A glycine set within a helix, leaving a hollow beside a phenylalanine and an arginine, was the most distinctive residue of the site. The target was the co-chaperone DjlA N-terminal domain-containing protein from Rhodobacterales, possibly just one domain of it, and the binder was a 94-residue helical miniprotein. Every structure and outcome described here was computed, not measured.

Target sequence: MLTSLFKKLTNSNETPLSTSDTSLALAVLMVRIARSDDDYDSVEIDQIDTVISQHFKLSATDAKQIRTQAEELEKVAPDTVRFTRTIKDGVPFEDRVGIVKALWSVVLADGARDENEDGFMRLVANLLGVNDRDSAFARQEAQAAQS

Starting binder: NNSANLTPEERRKMEELKEMALEYMKELLREAGAEKAIGEYASMIEGLAENEELSNEQVLDLLKILFGLMVKRHGVSKEKAEESIEKLRRFVRQ

This is the structural model for those sequences.
């Protein structure tokens, strides 16, 4: 269940992430971002499940299971940098931009943004090796997709 | 865009910027009683400083955000965090 990604988080990661590991790692980041402002509720939970299901072409049941696993891993996981470094090392740049777009989709879901969520998202994107320009473009694409 | 290659002098400034930011972060979190958070913030500072695509100015901008999170989430003094950022800014721009 968590063993493959957990091993990669605890060891030096020289191998590409599988699609399954990438979906779980993205879910952990989405959960951590959603939890970062102490307002983790059903709106953000539903958006996380929707993003996982649509982005990775998974059933609603599978997406919910991945999100639930991500919630548990987020509680006990190492710091944010280990997640972002594992993704940066294991995921090609083009796919990392897609991950940043997916993260923006969660941040934008409730329609009201505060500067702290935007700030934390900017930190995460840079830790993933996605510069401000590409992240801003990804944000615009995520925002357009929600309208 | 000059993010690709820091000069040797800029790399030395980045290392000093990183060490100053780590020192200020630790002081602020300890004063706020949030020592358990030091590891997380240290890792973020190091990760930002290791990103070779970021200039010293860009890292400073991100450190402002990071110190703002320390104020909001861990009760760090806003005044002291701003004071620390001002010291970092003066160092970057000298």
């Amino acid at each position: 269940m968590l063993t493959s990604l957990f091993k990669k988080l605890t060891n030096s990661n020289e191998t590409p992430l599988s699609t399954s590991d990438t979906s779980l790692a993205l879910a952990v980041l989405m959960v951590r971002i959603a939890r970062s402002d102490d307002d983790y509720d059903s709106v953000e939970i539903d958006q996380i499940d929707t993003v996982i299901s649509q982005h990775f072409k998974l059933s609603a049941t599978d997406a919910k299971q991945i999100r639930t696993q991500a919630e548990e891993l987020e509680k006990v996981a190492p710091d944010t940098v280990r997640f972002t470094r594992t993704i940066k090392d294991g995921v090609p740049f083009e796919d990392r931009v897609g991950i940043v777009k997916a993260l923006w989709s969660v941040v934008l879901a409730d329609g009201a943004r505060d500067e702290n969520e935007d700030g934390f998202m900017r930190l995460v994107a840079n830790l993933l090796g996605v510069n401000d320009r590409d992240s801003a473009f990804a944000r615009q694409e995520a925002q357009a997709a929600q309208s | 865009n000059n993010s690709a290659n820091l000069t040797p002098e800029e790399r030395r400034k980045m290392e000093e910027l990183k060490e100053m930011a780590l020192e200020y972060m630790k002081e602020l979190l300890r004063e706020a009683g949030a020592e358990k958070a030091i590891g997380e913030y240290a890792s973020m500072i190091e990760g930002l400083a290791e990103n070779e695509e970021l200039s010293n100015e860009q890292v400073l901008d991100l450190l402002k955000i990071l110190f703002g999170l320390m104020v909001k989430r861990h009760g760090v003094s806003k005044e002291k965090a701003e004071e620390s950022i001002e010291k970092l800014r003066r160092f970057v721009r000298q």

In the starting model, the binder's third helix lay along the target from Asn116, past that glycine, Gly119, to Asn126. Its second helix reached the target's Asp79, Thr80, Val81, Arg85 and Leu127. Each mutant was made from the best design so far and compared with it.

## Methionine at 65

According to the model, methionine in place of the binder's Ile65 probably lowered affinity sharply. The isoleucine, in the third helix, had rested against the target's Gly119 and Leu123, whereas the mutant could not be placed with confidence. A glycine lets a partner helix come close, and the longer methionine may have been hard to accommodate there.

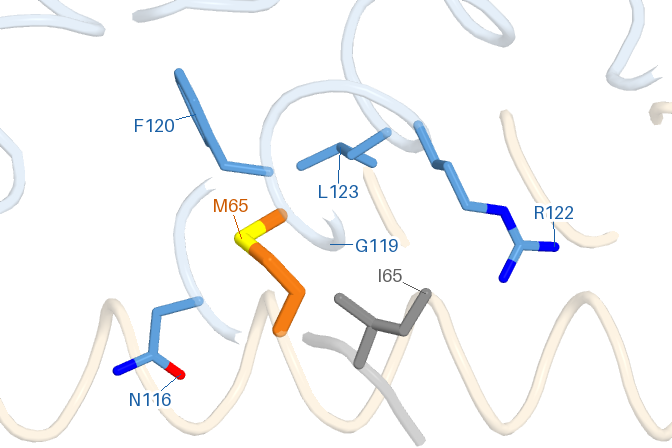
Methionine in place of Ile65 near the target's Asn116, Gly119, Phe120, Arg122 and Leu123, with the old side chain gray, the new one orange and the target's residues blue. Here and below, any dashes link polar atoms that lie close in one sampled model; only those that persist from model to model count as bonds in the text.

## Valine at 40

With valine in place of the binder's Glu40, predicted affinity fell steeply. From the second helix, the glutamate had lain against the target's Asp79 and hydrogen-bonded to Thr80, including its backbone. No reliable binding mode emerged with valine, whose short, nonpolar side chain presumably had little to offer this polar loop.

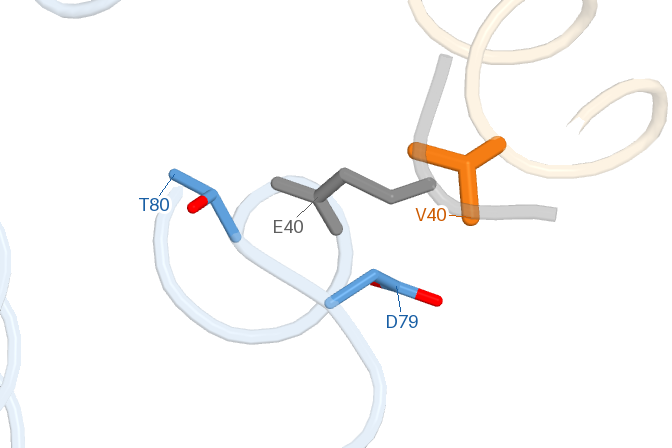
Valine in place of Glu40, beside the target's Asp79 and Thr80.

## Alanine at 3

The mutant with alanine in place of the binder's Ser3 was predicted to bind about as well as the best design so far. Neither residue, in the loop at the amino terminus, made lasting contact with the target, and the serine stayed.

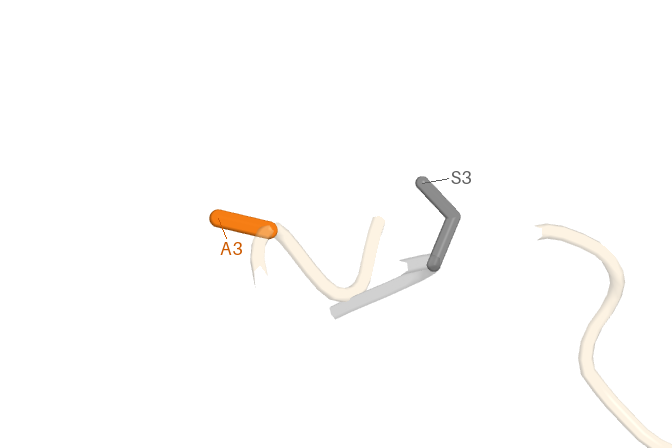
Alanine in place of Ser3, with the old binder overlaid on the new pose and no target residue close enough to draw.

## Valine at 85

The model suggested that valine in place of the binder's Ile85 raised affinity, and this became the best design so far. Neither side chain engaged the target from this position in the fourth helix, so the contacts did not explain the gain. Removing a methylene group may have altered the binder's internal packing.

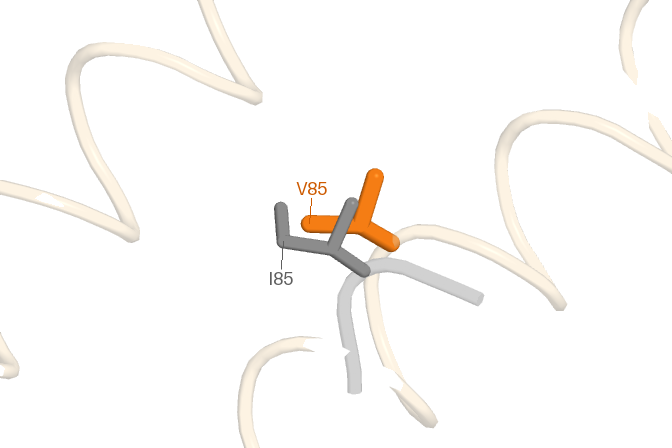
Valine in place of Ile85, with no target residue near enough to draw.

## Tyrosine at 40, leucine at 73

When the binder took tyrosine in place of Glu40 and leucine in place of Arg73, expected affinity dropped heavily. Glu40 had been hydrogen-bonded to the target's Thr80, though close to the like charge of Asp79, and Arg73, in the third helix, had leaned on the target's Ser36. The mutant's position was uncertain. Both substitutions made a charged position more hydrophobic, but their effects could not be separated.

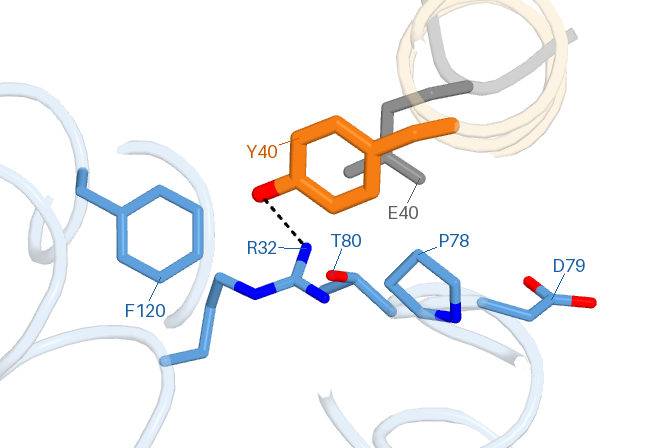
Tyrosine in place of Glu40, with the target's Arg32, Pro78, Asp79, Thr80 and Phe120.

## Tyrosine at 54

Tyrosine in place of the binder's Leu54 gave a mutant whose predicted binding matched that of the best design so far. The leucine, in the loop between the second and third helices, had only grazed the target's Asn126, while tyrosine packed against it and added a hydrogen bond. An exposed hydrogen bond often does little more than replace one to water, which may be why this one brought nothing. Leucine was retained.

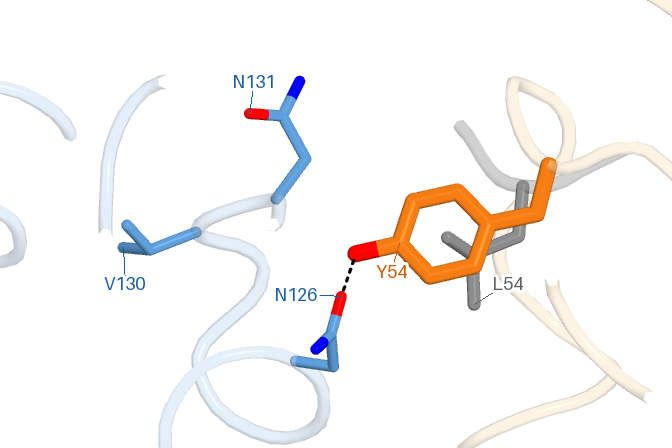
Tyrosine in place of Leu54, near the target's Asn126, Val130 and Asn131.

## Tryptophan at 61, methionine at 69

By the model's estimate, tryptophan in place of Asp61 and methionine in place of Leu69, both in the binder's third helix, greatly weakened binding. Asp61 had just brushed the target's Arg122, and Leu69 had sat against the target's Asn116 and Phe120. No dependable complex was obtained. A bulky indole replacing an acid near an arginine could have been responsible, as could a more flexible side chain against the phenylalanine.

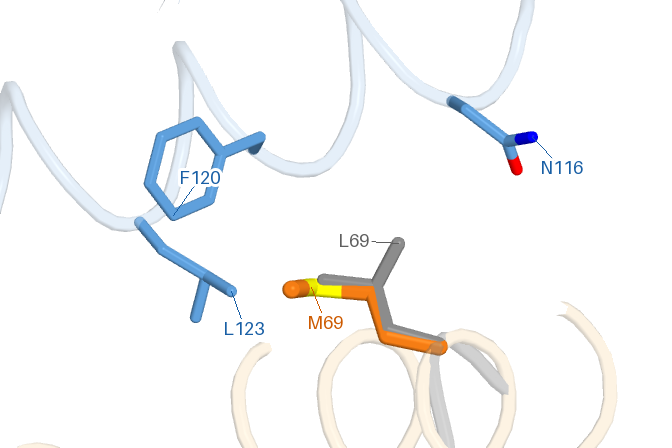
Methionine in place of Leu69, with the mutant overlaid on the earlier design's pose, near the target's Asn116, Phe120 and Leu123.

## Isoleucine at 48

With isoleucine in place of the binder's Leu48, computed affinity decreased greatly. Leu48, in the second helix, had packed against the target's Leu127, and the mutant found no convincing fit. Since the two side chains are isomers, shape seemed to matter more than hydrophobicity: isoleucine branches nearer the backbone and reaches less far.

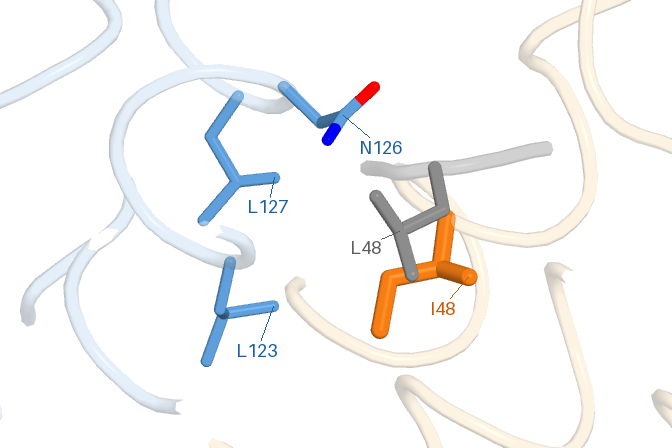
Isoleucine in place of Leu48, facing the target's Leu123, Asn126 and Leu127.

## Isoleucine at 47

The mutant carrying isoleucine in place of the binder's Gly47 was predicted to bind less well than the best design so far. Where the second-helix glycine had scarcely reached the target's Leu127, isoleucine pressed against Val81, Arg85 and Leu127. The binder's Leu48 also gained the target's Leu123, and its Asp61 formed a salt bridge with Arg122.

However, the binder's Glu50 lost its salt bridge to the target's Arg85, its Asn51 lost a hydrogen bond to the backbone of Asn126, and its Leu62 left Leu123. The added bulk apparently acted as a wedge, costing more than it contributed.

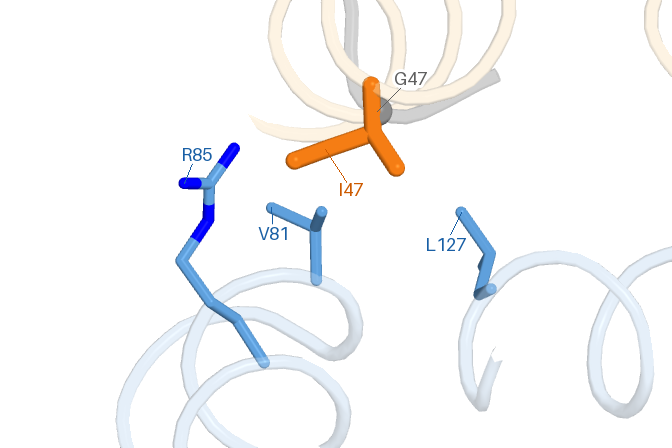
Isoleucine in place of Gly47, with the target's Val81, Arg85 and Leu127.

## Alanine at 44

In the model, alanine in place of the binder's Met44 probably reduced affinity. From the second helix, methionine had made only glancing contact with the target's Val81, Phe120 and Leu127. Alanine still skimmed Val81 and Leu127 but missed Phe120, and the binder's Glu40 lost its hydrogen bond to the backbone of the target's Thr80. Even a loosely fitting methionine seemed to help fill this hydrophobic space.

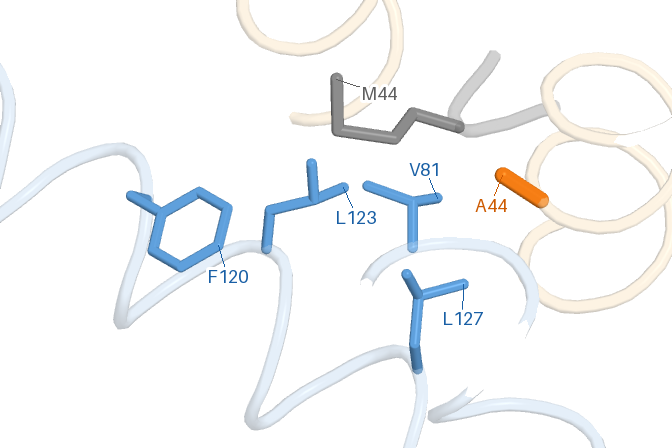
Alanine in place of Met44, among the target's Val81, Phe120, Leu123 and Leu127.

## Alanine at 73

With alanine in place of the binder's Arg73, predicted affinity fell a long way. The arginine had rested on the target's Ser36, while alanine held no contact. The binder shifted on the target, and its Leu48 picked up Leu123 without making good the loss. The long, polar arginine may have steadied this end of the third helix, which would also fit the earlier mutant that had leucine here.

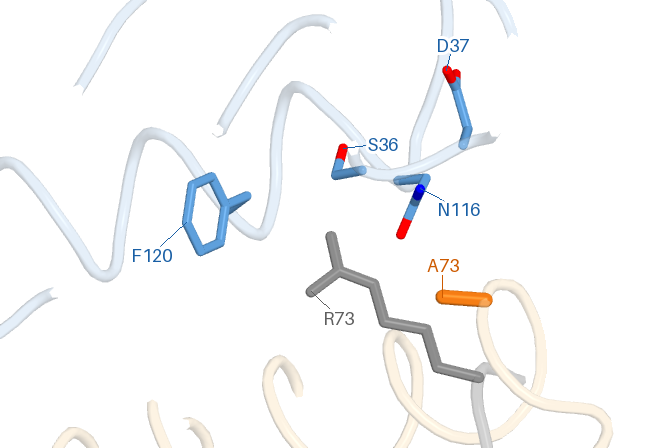
Alanine in place of Arg73, near the target's Ser36, Asp37, Asn116 and Phe120.

## Asparagine at 65

Asparagine in place of the binder's Ile65 made a stronger predicted binder than the best design so far, and it was carried forward with Val85. Isoleucine had packed against the target's Gly119, Arg122 and Leu123. Asparagine kept only Gly119, but hydrogen-bonded to its backbone, and the binder's Asp61 gained a salt bridge to Arg122.

A glycine leaves the main chain unusually accessible, and a short amide can take advantage of that. Taken with the methionine result, this suggested that the hollow preferred a compact hydrogen-bond donor to a longer hydrophobic group.

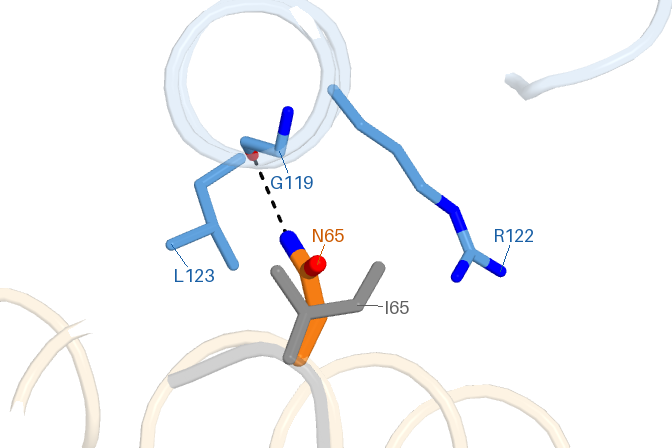
Asparagine in place of Ile65, with the target's Gly119, Arg122 and Leu123.

## Arginines at 15 and 38

The model indicated that arginine in place of both Glu15 and Ile38, in the binder's first and second helices, improved affinity, and the pair joined the best design so far. Neither position held contact with the target before or after. Elsewhere, the binder's Met44 settled against the target's Leu123 and its Glu40 against Val81, while Glu40 gave up its hydrogen bonds to Thr80 and the binder's Ser43 slipped off Val81.

The effect was presumably indirect, perhaps through the added positive charge or a small adjustment of the helices, and neither arginine could be credited alone. The Thr80 hydrogen bonds appeared dispensable, so they may not have been the whole reason that valine fared badly at position 40.

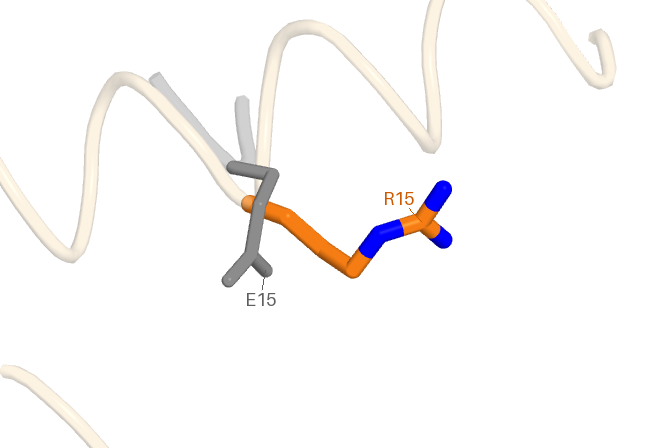
Arginine in place of Glu15, with no target residue within drawing range.

## Glutamate at 62

When glutamate was put in place of the binder's Leu62, expected affinity declined severely. This third-helix leucine had nestled among the target's Arg122, Leu123 and Asn126, and the model could not confidently seat the mutant. The nearby arginine might seem to invite an acid, but burying a carboxylate against Leu123 would probably be costly.

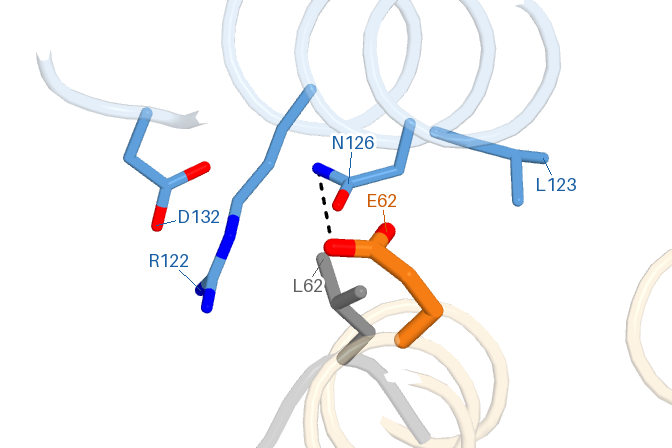
Glutamate in place of Leu62, with the target's Arg122, Leu123, Asn126 and Asp132.

## Aspartate at 53

The mutant with aspartate in place of the binder's Glu53 was computed to bind much like the best design so far, and it was not kept. The glutamate, in the loop after the second helix, had lightly touched the target's Gly129, and the shorter aspartate lost that contact. It had seemingly been worth little.

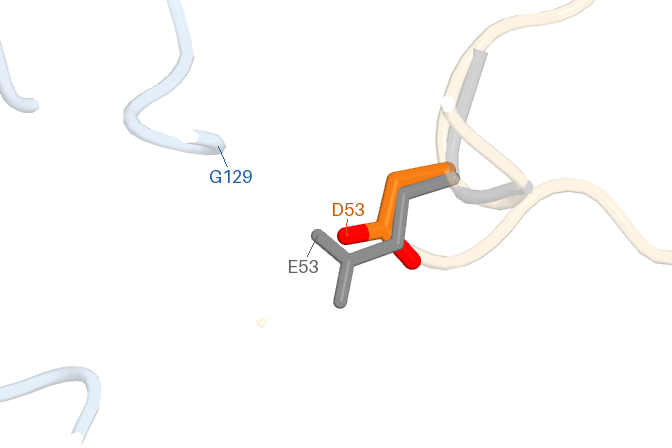
Aspartate in place of Glu53, near the target's Gly129.

## Aspartate at 2, tyrosine at 48

According to the model, aspartate in place of the binder's Asn2 together with tyrosine in place of its Leu48 probably cut affinity drastically. Asn2, in the terminal loop, had no regular partner on the target, whereas Leu48 had lain against the target's Leu127. No trustworthy arrangement was found for the mutant. The large, polar-tipped ring was the likelier cause, given that even isoleucine had fitted poorly here, but it was not tested alone.

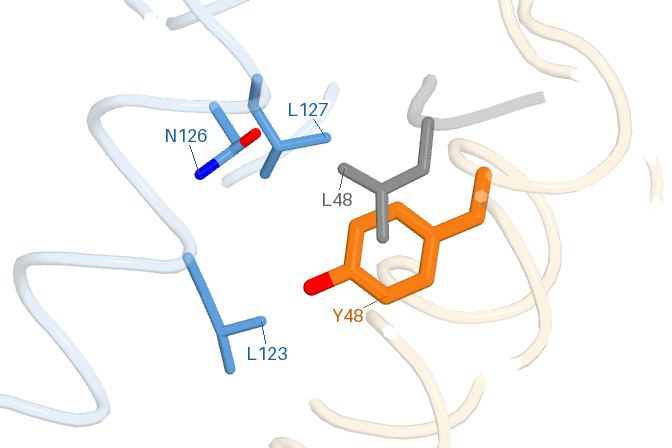
Tyrosine in place of Leu48, facing the target's Leu123, Asn126 and Leu127.

## Glutamate at 61, proline at 62

With glutamate in place of the binder's Asp61 and proline in place of its Leu62, predicted affinity decreased. Position 61 exchanged its salt bridge with the target's Arg122 for contact with Asp132, another acid. Proline kept the target's Asn126 but lost Arg122 and Leu123.

The binder's Leu48 gained the target's Leu123 and Asn126, and its Asn51 hydrogen-bonded to the backbone of Leu127. Against that, the binder's Glu40 lost Val81 and a salt bridge to Arg32, and its Asn65 lost the hydrogen bond to Gly119. Proline may have distorted the third helix as well as removing leucine's packing, though either substitution could have contributed.

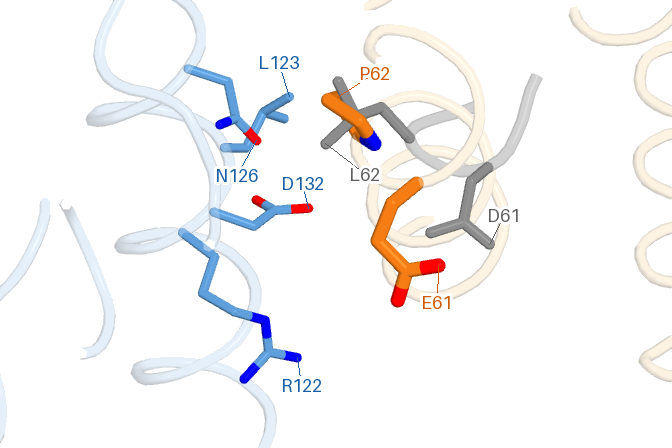
Proline in place of Leu62 and glutamate in place of Asp61, with the target's Arg122, Leu123, Asn126 and Asp132.

## The resulting design

The best design overall carried arginine in place of Glu15 and Ile38, asparagine in place of Ile65, and valine in place of Ile85. It was predicted to bind far better than the starting design, with a confidently modelled interface.

Final binder: NNSANLTPEERRKMRELKEMALEYMKELLREAGAEKARGEYASMIEGLAENEELSNEQVLDLLKNLFGLMVKRHGVSKEKAEESVEKLRRFVRQ

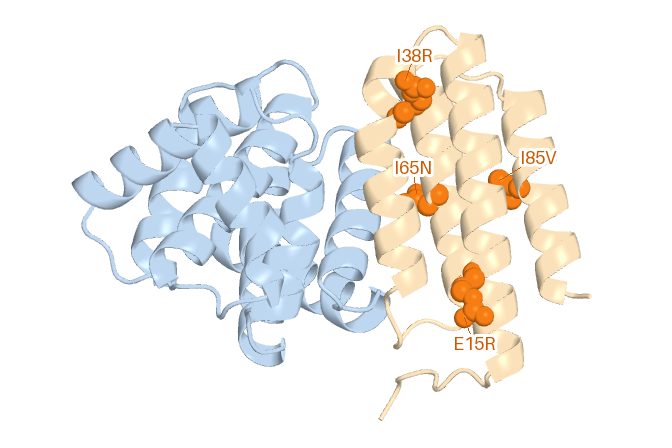
The whole final complex, with the target pale blue, the binder pale orange and the side chains that differ from the start as orange spheres.

The predictions favored a closely fitted hydrophobic center on the target's Phe120, Leu123 and Leu127, covered by the binder's Met44, Leu48, Leu62, Leu66 and Leu69. Within it, they preferred leucine's particular shape at 48, a hydrophobic side chain at 62 and more bulk than alanine at 44. Binder position 47 did better as glycine, and position 65 as a small amide bonded to the backbone of the target's Gly119.

Around that center, the favored design had a polar rim. The binder's Glu40, Glu50, Asp61 and Lys72 paired with the target's Arg32, Arg85, Arg122 and Glu115, respectively. Its Ser43 hydrogen-bonded to Asp79 and its Asn51 to the backbone of Asn126, while its long Arg73 lay against Phe120 despite the like charge of Arg32 nearby. Not all of these were tested individually. Substitutions away from the interface could also help, for reasons the contacts left unclear.

For this target, the predictions argued against bulk at binder position 47, methionine at 65, a reshaped side chain at 48, an acid at 62, and short nonpolar residues at 40 or 73.